Variants of a nanobody against a C1q domain protein

The target is a C1q domain protein from the Bacillus cereus group, and the binder is a nanobody.

Target sequence: MSYYYCKYCDDYKKKEHKCSKNHDKYCDKKNQINVKVDCCCGNKNDPSVRASGFNATSNEDQRISASTLVDVLYQMEQFDYDNEYNPATSTFTAKTAGLYIFNPSIVFNPDNEDVPLSIALALFINNELFTRGIDTEYHARSPQFIGFVVKDTVIVQLNAGDQVKVRVFSPQSGVIAESTSTSFSAGRFPSPA
Starting nanobody sequence: QVQLVESGGGSVQAGGSLRLSCAASGTTIRRYNMGWFRQAPGKEREGVAALLRLPNEAYYADSVKGRFTVSLDNAKNTVYLQMNSLKPEDTALYYCAAKKVTGDDNELTDDADYWGQGTQVTVSA

Modelled complex:
């Protein structure tokens, strides 16, 4: 047994420690061991388990022109654990390599409700198309017309410094509605850095 | 390195059909605007058909609308041009082209990033 409780020091001591009422003589802190305890969550400086994640939403309606590739604006940052999201450019920049999940989403109100909706929600990495989101076509005939939610979930391996943003393309004009469902979020899995 | 290899060209009589194939290697075609150009002797190269990836739609030159169909097979990393009701004026060297989709450029024009060597299509009267 390397340690035992000394009632006079009110502390655990090594077995060679002499436990007696003379606290200052035998409980001198000159030989104090400083113990750093890492909990089950690992070292905070370990890039494989770095806290990374953000969520941003729109703060206003965004009009888009027909047949134009448009940056989606997510200007209201809800949180950003490691300052990787820039709301001014609506761009996420990975600080470390690893495996990331992205959740882009928009609410879209097309100007012409009499034709089927065609819209692409796309994720771009370093200004190049990475994945085209789900194309959604609906015939908006209801007098209770409700904006279309278009969303995707993308898991991707990134390098440090990779920049990720969301763009849309529609053959018809419309509005990306201000909504909590117009949101862009990401998180990093535990993964090699 | 990205490479595009066309095949399926040949000679056919007017009213016939051909299917061109363009096999890509060194990248995946799902991230590129893909399409076909042609060049007849003594003429400038012209766009024939394009498959734009946003929103994944096909576009055609007026001279071929209703007769030609562009399509792709992501599993084979191959783009196709089905040419029906061929006319003598379709006689040309056909090129496959690919262009990256970027935030600034979502088109397929004569400045494409990659080109095949071309496959000859000859349509006799």
């Amino acid at each position: 047994m390397s340690y035992y409780y000394c009632k006079y020091c009110d502390d655990y001591k090594k077995k060679e420690h002499k436990c007696s009422k003379n606290h200052d003589k035998y409980c001198d802190k000159k030989n104090q061991i400083n113990v750093k305890v890492d909990c089950c969550c690992g070292n905070k400086n370990d890039p494989s388990v770095r806290a990374s994640g953000f969520n941003a939403t729109s703060n206003e309606d965004q009009r888009i022109s027909a047949s134009t590739l448009v940056d989606v604006l997510y200007q209201m940052e809800q949180f950003d654990y490691d300052n990787e999201y820039n709301p001014a450019t609506s761009t996420f920049t990975a600080k470390t390599a690893g495996l990331y999940i992205f959740n882009p989403s928009i609410v879209f109100n097309p100007d012409n409700e009499d034709v089927p909706l065609s819209i692409a929600l796309a994720l771009f990495i370093n200004n190049e198309l990475f994945t085209r989101g789900i194309d959604t076509e609906y015939h908006a005939r209801s007098p209770q017309f409700i904006g279309f939610v278009v969303k995707d979930t993308v898991i991707v391996q990134l390098n440090a410094g990779d920049q990720v943003k969301v763009r849309v393309f529609s053959p018809q004009s419309g509005v990306i509605a201000e909504s909590t469902s117009t949101s862009f979020s990401a998180g990093r899995f535990p993964s090699p850095a | 390195q990205v490479q595009l290899v066309e095949s399926g060209g040949g000679s056919v009589q007017a009213g016939g059909s051909l299917r061109l194939s363009c096999a890509a290697s060194g990248t995946t075609i799902r991230r590129y605007n893909m399409g076909w150009f042609r060049q007849a002797p003594g003429k400038e190269r012209e766009g024939v058909a394009a498959l734009l990836r946003l929103p994944n739609e096909a576009y055609y030159a007026d001279s071929v609308k209703g007769r030609f169909t562009v399509s792709l097979d992501n599993a084979k990393n191959t783009v196709y041009l089905q040419m029906n009701s061929l006319k003598p004026e379709d006689t040309a060297l056909y090129y496959c082209a690919a262009k990256k989709v970027t935030g600034d450029d979502n088109e397929l024009t004569d400045d494409a990033d990659y080109w095949g060597q071309g496959t000859q299509v000859t349509v006799s009267a």

Every structure and every outcome below is computed, not measured: the binding calls are a model's own judgement of the interface. Residues are numbered sequentially along each chain as shown, not by an antibody scheme.

1. R53Q + D104E. The short version for this pair: likely better binding, and both substitutions carry forward into the parent. Position 53 is in CDR2, where the original arginine makes a backbone hydrogen bond to the target's R132 but also brings its positive charge close to that residue's own. Q53 keeps the backbone bond, adds a side-chain hydrogen bond to R132 and packs against the target's L129. In CDR3, D104 only grazes the target's N127, while E104 hydrogen-bonds to it. One backbone pairing between the binder's G103 and N127 is lost. Relief of the like-charge clash may help, but the two substitutions are not tested apart.

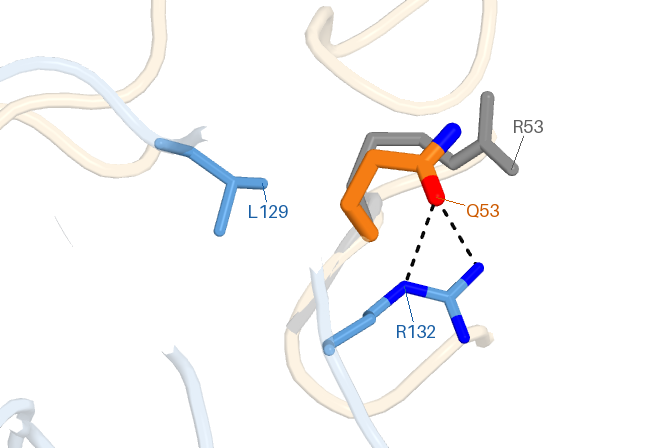
R53Q, with the old side chain in gray, the new one in orange and the target's L129 and R132 in blue. These views use one predicted model apiece and draw its polar contacts as dashes; the discussion ignores those that don't recur across predictions.

2. T102I. The sequence containing this substitution is predicted to bind the target more loosely, so the parent is unchanged. T102 sits in CDR3 and packs against the target's N127; I102 makes only slight contact with N127 and E128. Around it, E104 loses its hydrogen bond to N127 and ends up near the target's D71, another acid, and Q53 loses its backbone bond to R132. G103 gains backbone bonds to N127 and R167, which evidently do not compensate. A plausible reason is that an oily side chain has little to gain beside a polar asparagine and a charged glutamate.

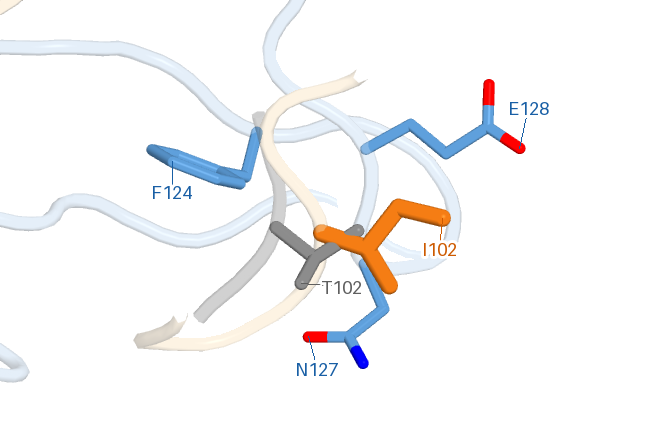
T102I in CDR3, with the target's F124, N127 and E128.

3. L54M + T102N. Here's what this pair does to the binder: it lowers predicted affinity, and by a large margin. The parent stays. Position 54 lies in CDR2 over a largely nonpolar patch of the target, where L54 packs on L69, A122, F124, R132 and F169. M54 keeps all of these and adds A120, while N102 still packs on N127. The contacts therefore do not explain the drop, and nothing here shows which substitution is responsible.

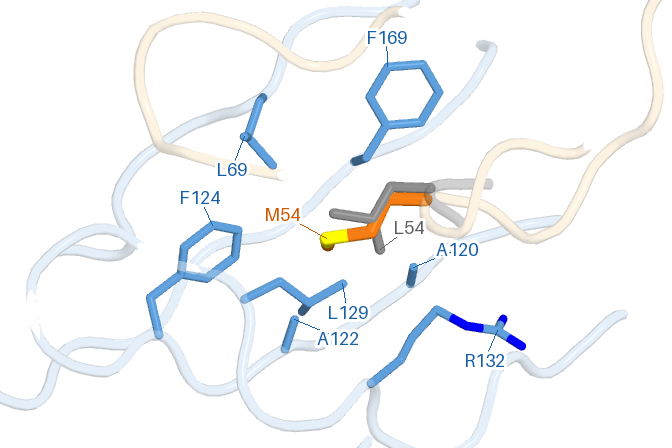
L54M in CDR2, with the target's L69, A120, A122, F124, L129, R132 and F169.

4. R31T + L54Y. With both introduced, the predicted affinity of the binder for the target falls, and the parent is kept. R31, in CDR1, packs on the target's F130 and its side chain hydrogen-bonds to the backbone there. T31 does neither and rests on L129 instead. Y54 gains L129 and a hydrogen bond to the backbone of R132, but gives up A122 and F124. E104 also loses its bond to N127. Lost contacts at both positions may contribute, in proportions this variant cannot settle.

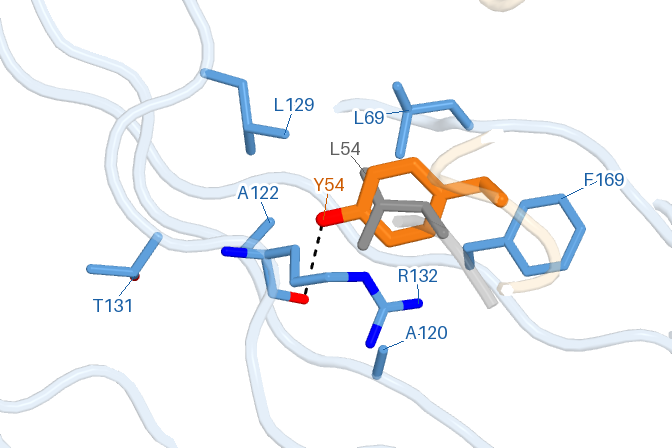
L54Y in CDR2, with the target's L69, A120, A122, L129, T131, R132 and F169.

5. R31L. Looked at alone, this substitution has a clear predicted call: it strongly reduces binding. The parent stays. L31 still packs on the target's F130, but the arginine's hydrogen bond to the backbone of F130 is gone, and leucine's side chain has no polar group with which to replace it. G103 regains its backbone pairing with N127, without rescuing the variant. The likely inference is that greasy contact alone is not enough at position 31.

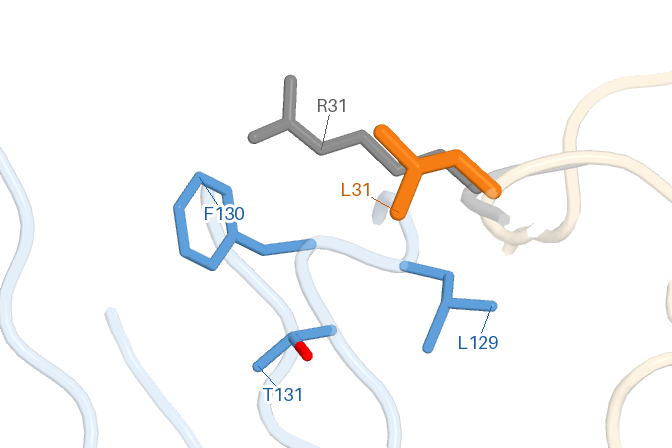
R31L in CDR1, with the target's L129, F130 and T131.

6. L54F. The short version: likely better binding, and F54 joins the parent. The new side chain keeps every contact that L54 makes in the parent, with L69, A122, F124, R132 and F169, and adds A120 and L129. Most of these target residues are nonpolar, so a nonpolar ring of this size plausibly suits the patch.

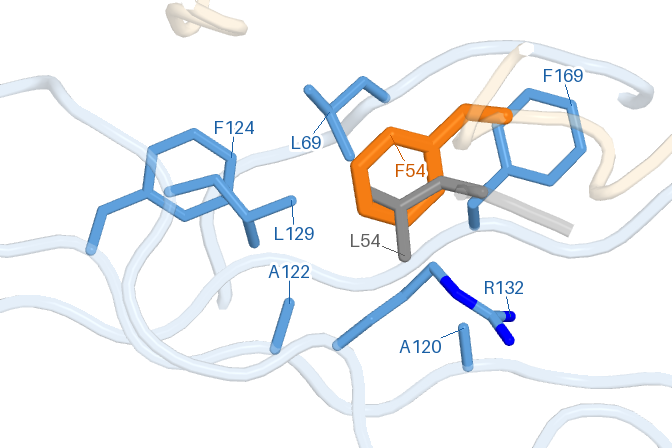
L54F in CDR2, with the target's L69, A120, A122, F124, L129, R132 and F169.

7. F54D + P55F. The sequence containing these two neighboring CDR2 substitutions is predicted to bind the target far more loosely, and the parent stands. In the parent, F54 covers the nonpolar patch and P55 packs on the target's F169. The model finds no pose for the variant that can be trusted, so its new contacts cannot be read. An acidic side chain is a poor chemical match for a nonpolar patch, which may be part of the reason, but the share owed to P55F is unknown.

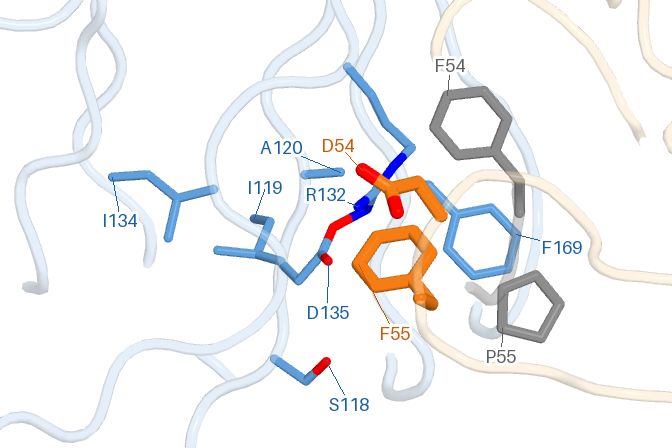
F54D + P55F laid onto the earlier design's pose, with the target's S118, I119, A120, R132, I134, D135 and F169.

8. N106I. Here's what this substitution does to the binder: it raises predicted affinity, and I106 is carried forward. N106, late in CDR3, has no steady contact with the target. I106 packs on L69 and F169, two nonpolar residues that F54 also touches. The probable gain is simple: a polar side chain doing no visible work is replaced by a nonpolar one with nonpolar partners.

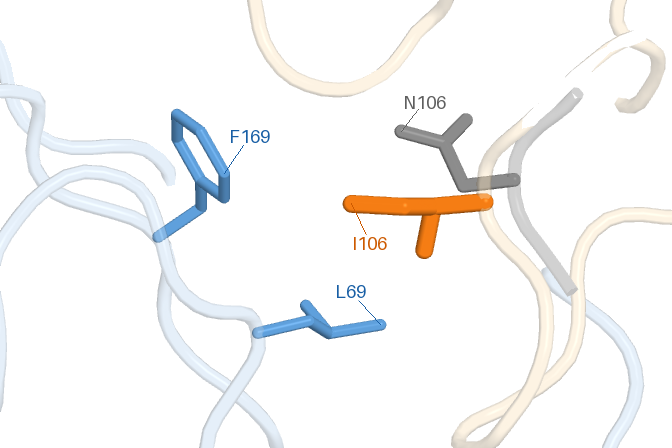
N106I in CDR3, with the target's L69 and F169.

9. R31G. With glycine introduced in CDR1, the predicted affinity of the binder for the target falls, so R31 remains in the parent. G31 has no side chain to pack on F130 or to hydrogen-bond to its backbone, and it makes only a faint contact with L129. Elsewhere F54 loses F124, and E104 exchanges its hydrogen bond to N127 for packing on L69. G103 gains backbone bonds to N127 and R167. The loss of the arginine's two interactions is the likeliest reason for the decline.

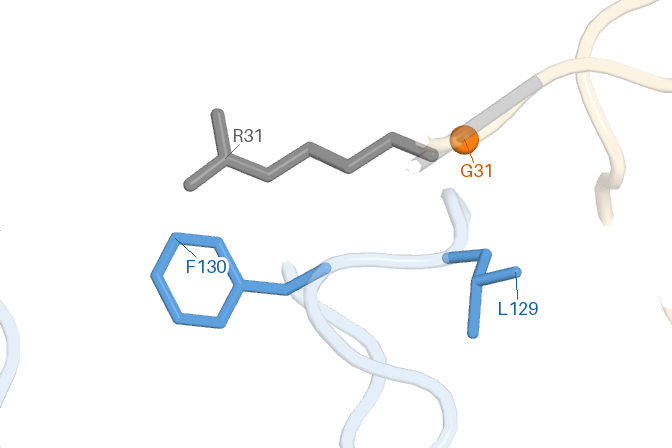
R31G in CDR1, with the target's L129 and F130.

10. G103R. The predicted call for this CDR3 substitution: it does next to nothing to binding. The parent keeps G103. This is instructive, because R103 makes many new contacts: a salt bridge with the target's D71, a hydrogen bond to the backbone of L69, and packing on L69 and R167. It also keeps the backbone bond to N127. Against that, its positive charge lies close to that of R167, and Q53 no longer packs on R132. The gains and costs may roughly cancel.

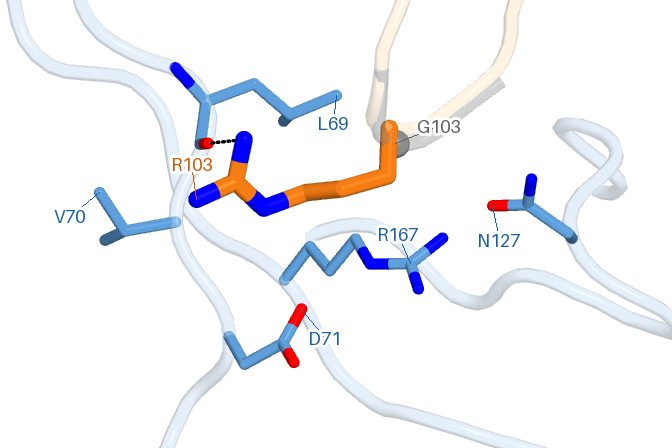
G103R in CDR3, with the target's L69, V70, D71, N127 and R167.

11. F54V. The short version: likely worse binding, with F54 retained in the parent. Of the seven target residues that F54 packs on, V54 keeps only F169. Q53 gains a backbone hydrogen bond to R132 but loses its side-chain bond and its packing there. Valine is nonpolar, so polarity is not the problem; it is probably too small to cover the patch.

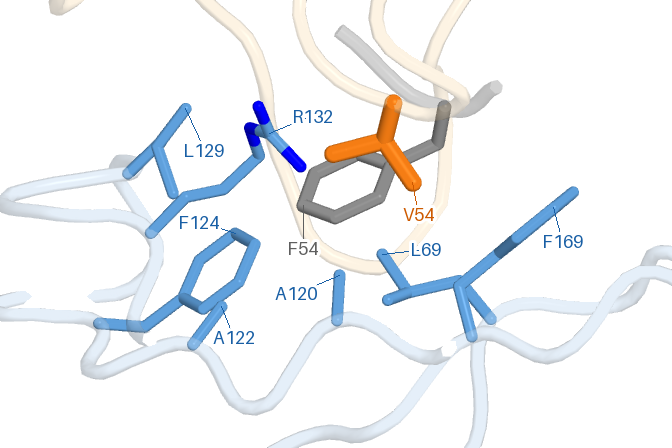
F54V in CDR2, with the target's L69, A120, A122, F124, L129, R132 and F169.

12. V101N. The sequence containing this substitution is predicted to bind the target much more loosely, and the parent does not change. V101, in CDR3, packs on the target's F124 and L129 and pairs backbone to backbone with L129. For N101 the model gives no dependable pose, so the fate of those contacts is unknown. A polar amide facing two nonpolar side chains is a reasonable suspect.

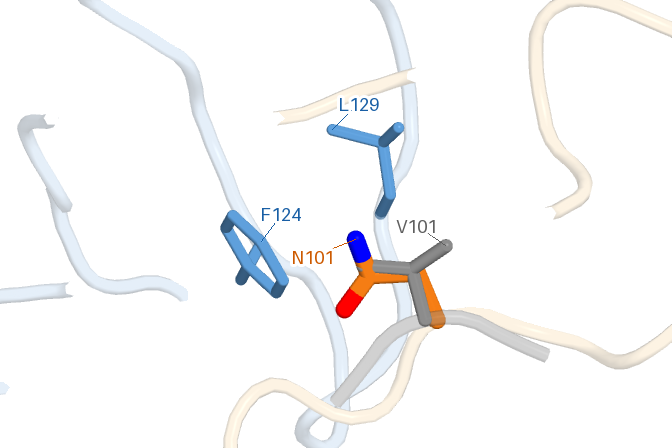
V101N in CDR3, with the target's F124 and L129.

13. K100Y. Here's what this substitution does to the binder: it lowers predicted affinity, so K100 stays. In CDR3, the lysine packs on the target's E128 and forms a salt bridge with it. Y100 still packs there but carries no positive charge, so the salt bridge disappears. F54 also loses F124, and E104 loses its bond to N127, while G103 gains backbone bonds to N127 and R167. Loss of the charge pairing is the most direct explanation.

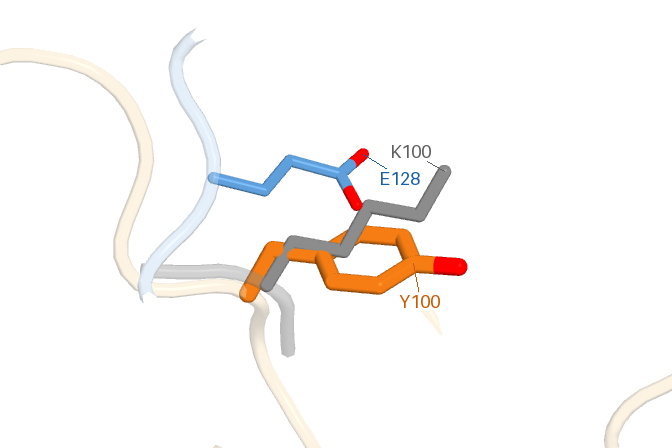
K100Y in CDR3, with the target's E128.

14. R31Y + P55F. With this pair introduced, the predicted affinity of the binder for the target falls steeply, and the parent is kept. Both parent residues have clear roles: R31 packs on F130 and bonds to its backbone, and P55 packs on F169. The variant has no reliable pose, so the contacts cannot explain the result, nor can either substitution be singled out.

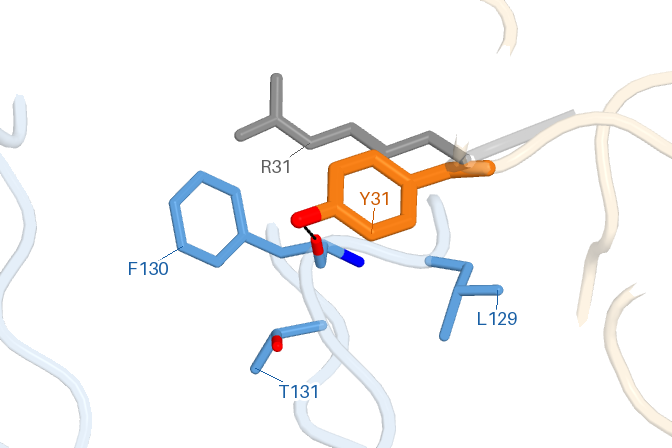
R31Y in CDR1, with the target's L129, F130 and T131.

15. F54W. The predicted call: it greatly reduces binding, and F54 stays. The result is less obvious from the contacts, because W54 keeps all of the phenylalanine's partners except A120. The neighbors change more: Q53 loses its side-chain hydrogen bond to R132 and E104 loses its bond to N127, although T102 gains E128 and G103 gains backbone bonds to N127 and R167. Tryptophan may simply be too bulky here, but the contacts only partly account for so large a drop.

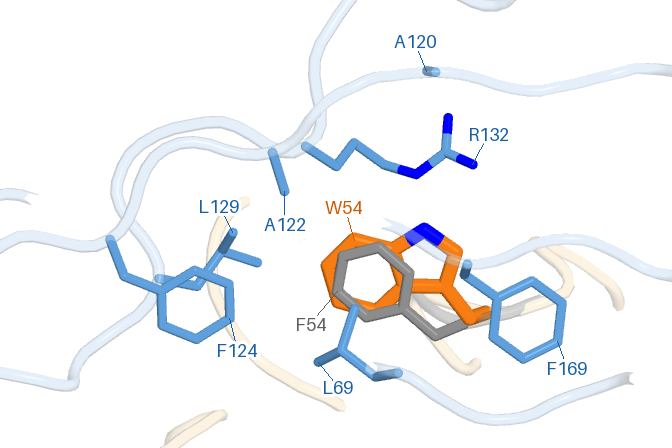
F54W in CDR2, with the target's L69, A120, A122, F124, L129, R132 and F169.

16. G103V. The short version: likely worse binding, with G103 kept in the parent. V103 packs on the target's L69 and R167 but loses the backbone bond to N127. Nearby, V101 loses both its packing on L129 and its backbone pairing with it, and E104 loses its bond to N127. R31 gains contact with L129. The new packing probably does not repay the lost hydrogen bonds.

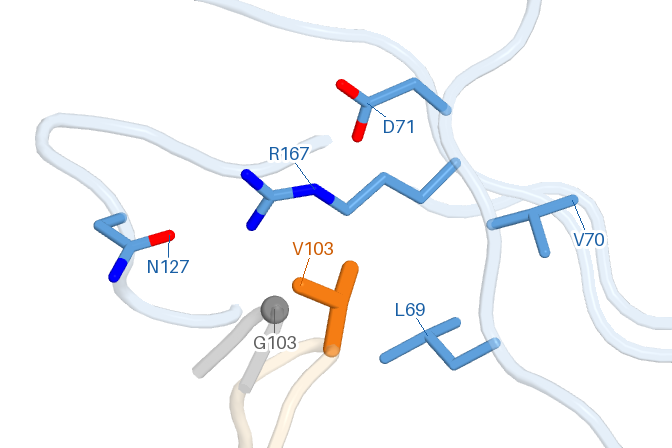
G103V in CDR3, with the target's L69, V70, D71, N127 and R167.

17. F54Y. The sequence containing this substitution is predicted to bind the target far more loosely, and the parent is again unchanged. Y54 hydrogen-bonds to the backbone of R132 but loses A120, A122 and F124. Q53 gains a backbone bond to R132 yet stops packing on it, and E104 loses its bond to N127. Tyrosine is close to phenylalanine in size, so its added polarity is the likelier difficulty on this nonpolar patch.

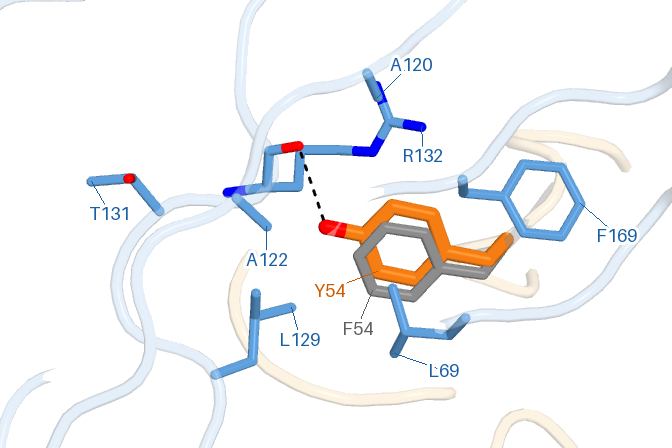
F54Y in CDR2, with the target's L69, A120, A122, L129, T131, R132 and F169.

The best design overall is therefore the starting nanobody with R53Q, D104E, L54F and N106I. It is predicted to bind far better than the start, and the model is confident of its interface.

Final nanobody sequence: QVQLVESGGGSVQAGGSLRLSCAASGTTIRRYNMGWFRQAPGKEREGVAALLQFPNEAYYADSVKGRFTVSLDNAKNTVYLQMNSLKPEDTALYYCAAKKVTGEDIELTDDADYWGQGTQVTVSA

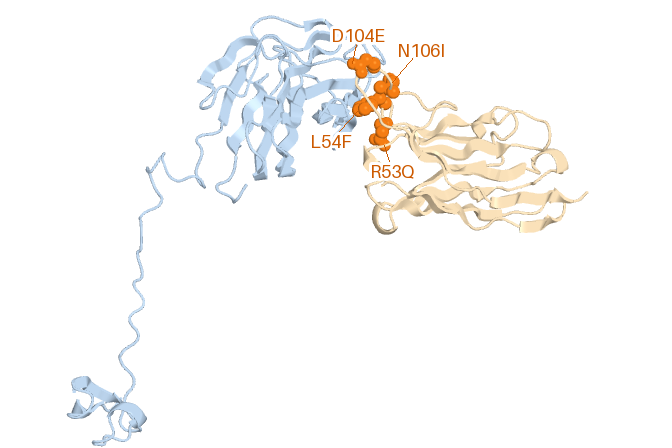
The whole final complex, with the target in pale blue, the binder in pale orange and the side chains that differ from the start as orange spheres.

What does this target want from a binder? The predictions favor a nonpolar center with polar and charged contacts around it. At position 54, they favor phenylalanine over the patch formed by L69, A120, A122, F124, L129 and F169. Valine seems too small, tryptophan perhaps too large and tyrosine too polar; methionine and aspartate also fare badly, but only alongside other substitutions. Isoleucine at 106 extends the nonpolar contact, and valine at 101 fits beside F124 and L129, where asparagine does poorly.

Around that center, keep arginine at 31 to bond with the backbone of F130: every replacement tried is predicted to be worse, though two came with a partner. Keep a positive charge at 100 to face E128. Glutamine at 53 and glutamate at 104 suit R132 and N127, but they were only tested together. Threonine at 102 is preferable to isoleucine. Glycine at 103 can give way to arginine without predicted gain, but valine there costs affinity.

Avoid placing positive charge against R132, or polar groups over the nonpolar patch. Be wary of P55F, which appears only in two poor pairs and so is never judged alone. Finally, count contacts with caution: several variants gain new ones and are still predicted to bind less well, often while E104 loses its bond to N127.